# Mutational analysis of an antibody Fv modelled against a bacterial DUF3224 protein

The target is a bacterial DUF3224 domain-containing protein, or possibly one domain of it: MNAKGTFTIEFRPEPPLDQADGITLARMSGDKRFSGPLEAESAVHMLSARASEHDSAAYVAIERVVGTLGGKRGSFVLVHRGVSDRGQLALTVAVVPDSGTGALRGLSGEMAIAIEDGAHHYDFEYSLPS

The starting binder is an antibody Fv with heavy (HC) and light (LC) variable domains: VH: EVQLVESGGGLVQPGGSLRLSCAASGFTVSFFVMHWVRQAPGKGLEWVGWILLSRGETDYADSVKGRFTISADTSKNTAYLQMNSLRAEDTAVYYCARLEITGGYWGQGTLVTVSS VL: DIQMTQSPSSLSASVGDRVTITCRASQDVMDILAWYQQKPGKAPKLLIYSASYLQSGVPSRFSGSGSGTDFTLTISSLQPEDFATYYCQQNLYMNKTFGQGTKVEIK

The site lies mostly on β-strands. It includes a stretch from Thr8 to Pro13, the nearby Met28, Asp31, Arg33 and Arg50, and a segment from Ile115 to His120 that turns through Asp117 and Gly118. Binder residues carry an HC or LC prefix, and unprefixed residues belong to the target. Numbering is sequential along each chain.

All structures and binding outcomes described here are computed predictions, not measurements. Each variant is built on, and compared with, the best design so far, called the template.

## LC Tyr49Asn

LC Tyr49, a framework residue, only grazes Asp117 and Gly118. With asparagine in its place, the modelled complex appears far less stable than the template. The variant has no reliable docked position. So light a contact does not explain so large an effect, although the ring may help support the neighbouring binder loops.

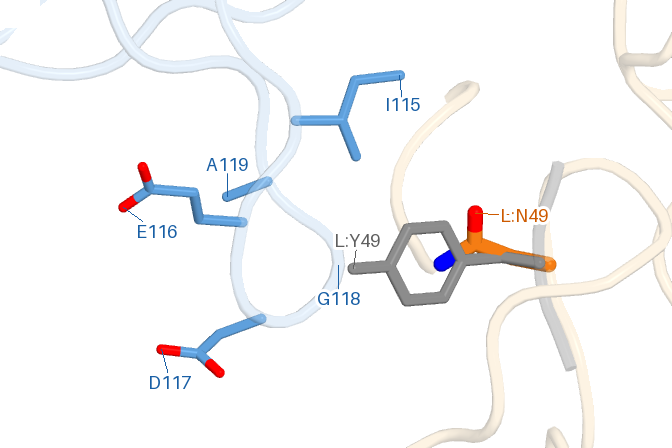
LC Tyr49Asn is shown beside Ile115 to Ala119, with the old side chain in gray, the new one in orange and target residues in blue. In every panel, a dashed line is a polar contact in that particular model; a bond that most other predictions lack is treated as absent in the text.

## HC Phe31Leu and HC Glu100Gln

HC Phe31 in CDR-H1 rests against Arg33, while HC Glu100 in CDR-H3 sits near the like-charged Glu10. The variant with leucine and glutamine at these positions is predicted to bind much less tightly than the template. Its placement is uncertain. Losing an aromatic face against arginine may outweigh any relief of repulsion, but the two mutations cannot be judged separately.

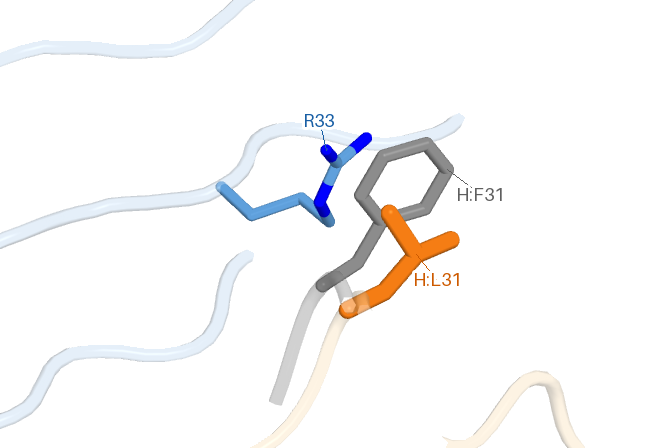
HC Phe31Leu is shown with Arg33.

## HC Ile101Leu

HC Ile101 in CDR-H3 lies against Phe11 and His120. The mutation to leucine severely compromises predicted affinity, and no dependable binding mode emerges. Since the two residues are isomers, the position seems sensitive to side-chain geometry, and hydrophobicity alone is evidently insufficient.

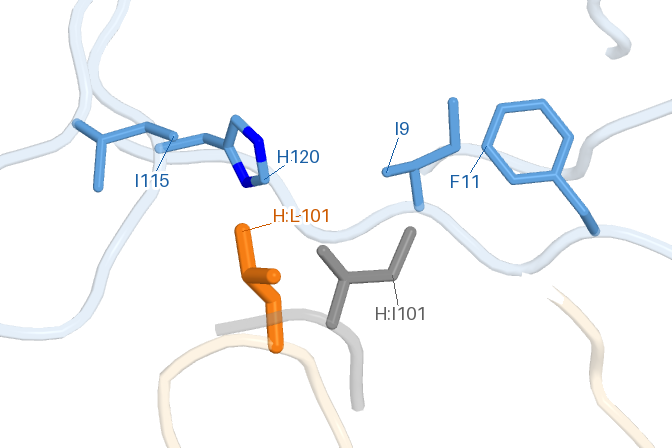
HC Ile101Leu, overlaid on the template's pose, is shown with Ile9, Phe11, Ile115 and His120.

## LC Tyr93Thr

LC Tyr93 in CDR-L3 spreads across Phe11, Arg12, Pro13 and Met28. With the template as the baseline, threonine sharply lowers computed affinity. The variant cannot be placed with confidence. A short, branched side chain probably cannot cover the largely nonpolar surface that the ring spans.

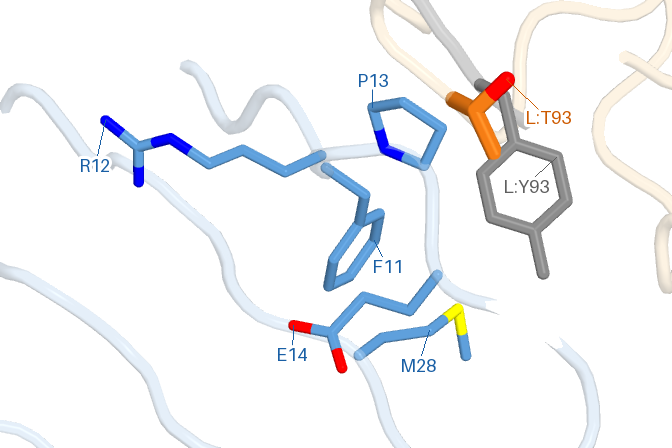
LC Tyr93Thr is shown with Phe11, Arg12, Pro13, Glu14 and Met28.

## HC Ile101Asp

This mutation puts a carboxylate where HC Ile101 meets Phe11 and His120. Against the template, the variant likely wins on predicted binding, and it becomes the new template.

HC Asp101 keeps both contacts and adds a hydrogen bond to His120, which neither isoleucine nor leucine can make through its side chain. That bond is a plausible source of the gain, although the light chain also adjusts. LC Ile32 reaches Phe11, LC Leu92 shifts from Met28 to Pro13, and LC Asp28 and LC Met30 no longer pack against Arg50.

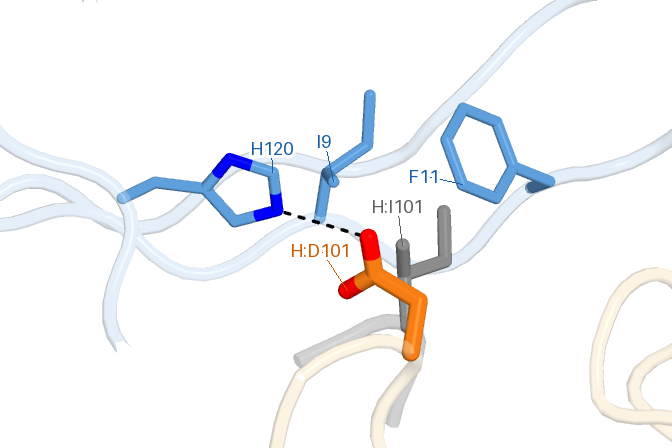
HC Ile101Asp is shown with Ile9, Phe11 and His120.

## LC Leu92Val

LC Leu92 in CDR-L3 now touches Phe11 and Pro13. Carrying valine here, the modelled complex appears much less stable than the template, and its arrangement is poorly defined. Valine is shorter and branches nearer the backbone, so it may fail to reach this hydrophobic patch.

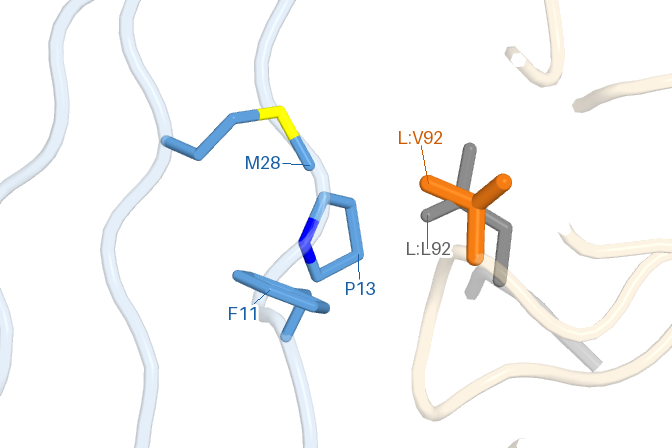
LC Leu92Val is shown with Phe11, Pro13 and Met28.

## HC Leu52Phe

HC Leu52 in CDR-H2 makes only marginal contact with Arg12 and Asp31. The phenylalanine variant is expected to bind more tightly than the template and is carried forward.

The ring settles against Asp31, probably filling space that leucine leaves open. Nearby, HC Glu57 is no longer close to the like-charged Asp31, although HC Arg55 now approaches the like-charged Arg12. LC Met30 also regains contact with Arg50.

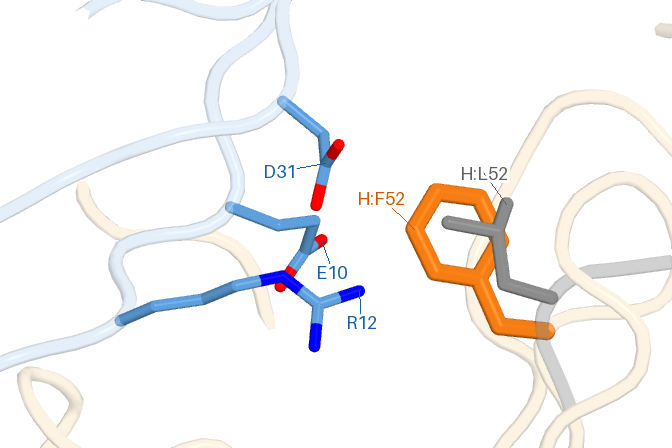
HC Leu52Phe is shown with Glu10, Arg12 and Asp31.

## LC Tyr49Arg

In the current template, LC Tyr49 lies against Ile115 and Gly118 and hydrogen-bonds to the Gly118 backbone. Mutation to arginine greatly compromises predicted affinity, leaving no credible pose. Although Glu116 and Asp117 are nearby, a flexible cation seems a poor substitute for a rigid ring with a well-placed hydroxyl.

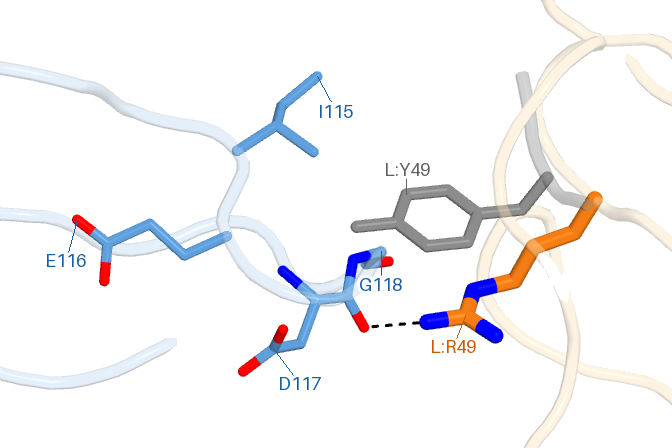
LC Tyr49Arg is shown with Ile115, Glu116, Asp117 and Gly118.

## LC Tyr49Glu

Here glutamate replaces the same tyrosine, which contacts Ile115 and Gly118. Relative to the template, this lowers computed affinity by a wide margin, and the docking is again unresolved. Neutral, positive and negative replacements all fare badly, which points to loss of the tyrosine itself as the common cause.

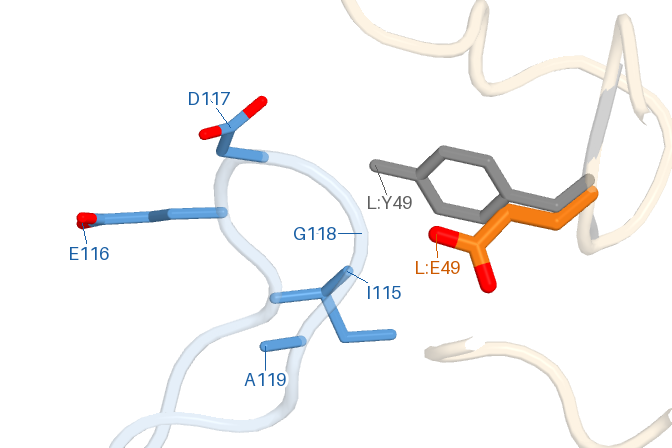
LC Tyr49Glu, overlaid on the template's pose, is shown with Ile115 to Ala119.

## LC Met94Leu

LC Met94 in CDR-L3 by now only brushes Glu10 and Phe11. Against the template, leucine likely ties on predicted binding, and methionine is retained. LC Leu94 sits against Glu10, while LC Met30 loses touch with Arg50. The position appears to accept either of these similarly sized nonpolar residues.

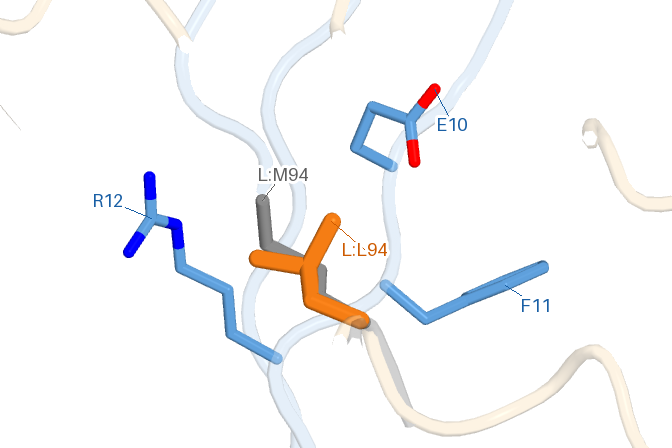
LC Met94Leu is shown with Glu10, Phe11 and Arg12.

## HC Phe32Trp

HC Phe32 in CDR-H1 rests on Thr8. With tryptophan here, the modelled complex appears far less stable than the template. The indole still touches Thr8, so the contacts do not account for the loss. The larger ring may fit poorly among the surrounding binder residues.

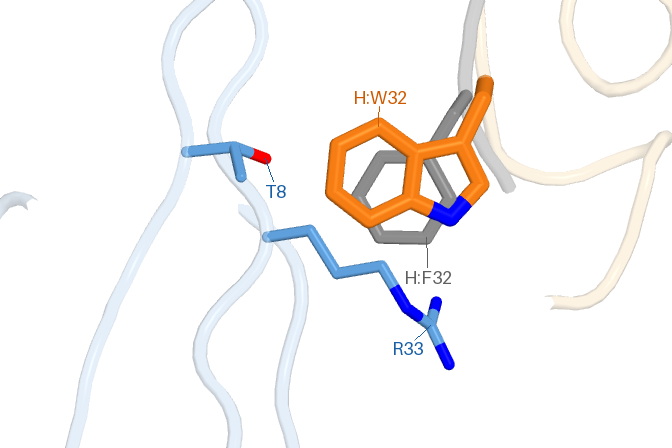
HC Phe32Trp is shown with Thr8 and Arg33.

## HC Ser54Arg and LC Lys96Arg

HC Ser54 in CDR-H2 has no consistent target contact, and LC Lys96 in CDR-L3 scarcely reaches Glu10. The variant with arginine at both positions is predicted to bind more tightly than the template, which it replaces.

HC Arg54 lies along Asp31 and Glu41, forms salt bridges with both, and hydrogen-bonds to the backbone of Lys32 and Ser42. LC Arg96 forms a salt bridge with Glu10. Arginine's reach and broad guanidinium group plausibly suit these acidic sites, but the gain belongs to the pair, since neither mutation is tested alone.

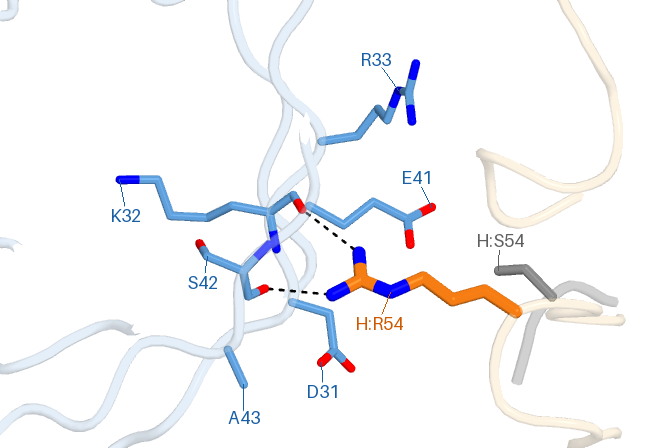
HC Ser54Arg is shown with Asp31, Lys32, Arg33, Glu41, Ser42 and Ala43.

## HC Phe32Ile

HC Phe32 now contacts both Thr8 and Arg33. The mutation to isoleucine heavily compromises predicted affinity.

HC Ile32 misses Arg33 and hardly reaches Thr8. HC Arg54 also loses its packing against Asp31 and its hydrogen bonds to the Lys32 and Ser42 backbone. Taken with the tryptophan result, this suggests that the phenyl ring has the size and shape to hold this part of the interface in register.

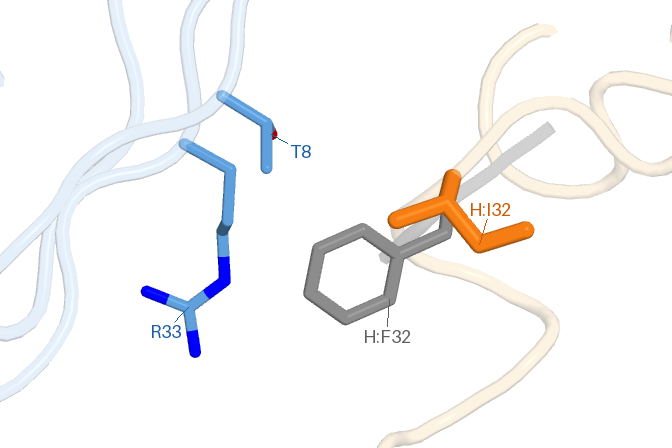
HC Phe32Ile is shown with Thr8 and Arg33.

## HC Asp101Lys

HC Asp101 touches Phe11 and His120 and hydrogen-bonds to the latter. With the template as the baseline, lysine lowers computed affinity steeply.

HC Lys101 still touches both residues, but the hydrogen bond is gone. HC Thr102 also loses Ile115, while LC Met94 gains contact with Arg12. Across the residues tried here, the site seems to demand a particular compact shape and to reward an acceptor for His120, and lysine offers neither.

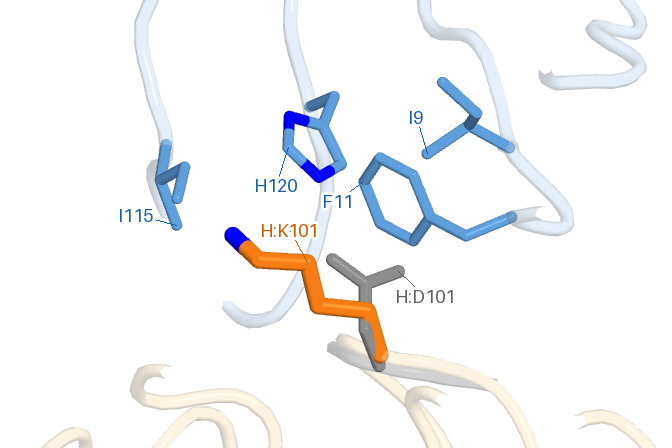
HC Asp101Lys is shown with Ile9, Phe11, Ile115 and His120.

## LC Tyr53Ser

LC Tyr53 in CDR-L2 leans on Ile115. Against the template, serine likely ties on predicted binding, so the template is unchanged. LC Ser53 makes no lasting contact with the target. The ring's contribution thus appears dispensable, perhaps because LC Tyr49 and HC Thr102 also cover Ile115.

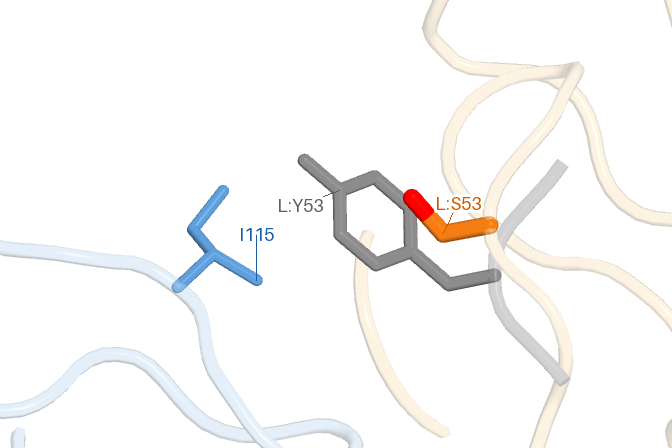
LC Tyr53Ser is shown with Ile115.

## HC Thr102Tyr

HC Thr102 in CDR-H3 nestles against Ile115, Gly118 and His120 and hydrogen-bonds to the Gly118 backbone. Carrying tyrosine here, the modelled complex appears less stable than the template.

HC Tyr102 keeps contact with Gly118 and His120 but loses Ile115 and the hydrogen bond. LC Tyr53 also parts from Ile115, and LC Met30 from Met28. The ring probably holds its hydroxyl too far out to replace that of threonine.

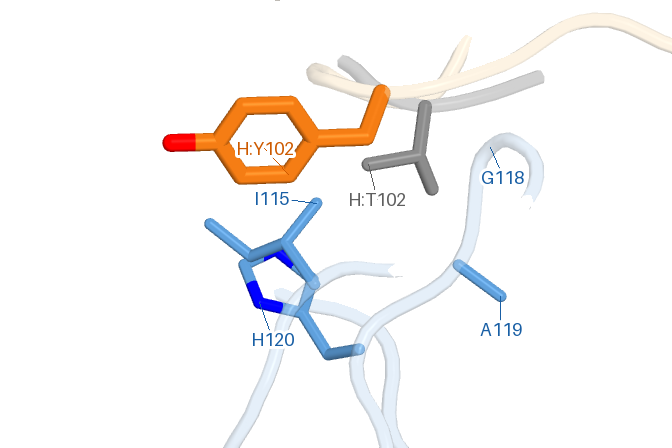
HC Thr102Tyr is shown with Ile115, Gly118, Ala119 and His120.

## The final design

The best design overall combines HC Leu52Phe, HC Ser54Arg, HC Ile101Asp and LC Lys96Arg. It is predicted to bind far better than the starting Fv, and its interface is modelled with confidence.

Its sequence is: VH: EVQLVESGGGLVQPGGSLRLSCAASGFTVSFFVMHWVRQAPGKGLEWVGWIFLRRGETDYADSVKGRFTISADTSKNTAYLQMNSLRAEDTAVYYCARLEDTGGYWGQGTLVTVSS VL: DIQMTQSPSSLSASVGDRVTITCRASQDVMDILAWYQQKPGKAPKLLIYSASYLQSGVPSRFSGSGSGTDFTLTISSLQPEDFATYYCQQNLYMNRTFGQGTKVEIK

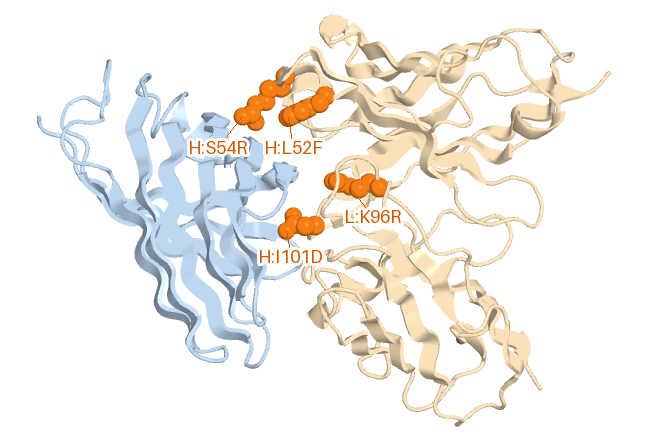
The final complex is shown with the target in pale blue, the binder in pale orange and the side chains that differ from the start as orange spheres.

## What the predictions favor

At the Ile115 to His120 segment, the predictions favor precisely placed hydrogen-bonding groups: aspartate at HC 101 for His120, and threonine at HC 102 and tyrosine at LC 49 for the Gly118 backbone. The nonpolar patch of Phe11, Pro13 and Met28 is best served by leucine at LC 92 and tyrosine at LC 93.

Phenylalanine is favored at HC 32 against Thr8 and Arg33, and at HC 52 against Asp31. It is also prudent to keep it at HC 31, although that evidence comes from a double mutation. Arginines at HC 54 and LC 96, supported as a pair, complement the acidic Asp31, Glu41 and Glu10.

The predictions argue against shortening LC 92 or LC 93, replacing the ring at LC 49, enlarging HC 102, placing leucine or lysine at HC 101, and placing tryptophan or isoleucine at HC 32. Serine at LC 53 and leucine at LC 94 are tolerated, but even conservative exchanges can be costly at the positions that carry the interface.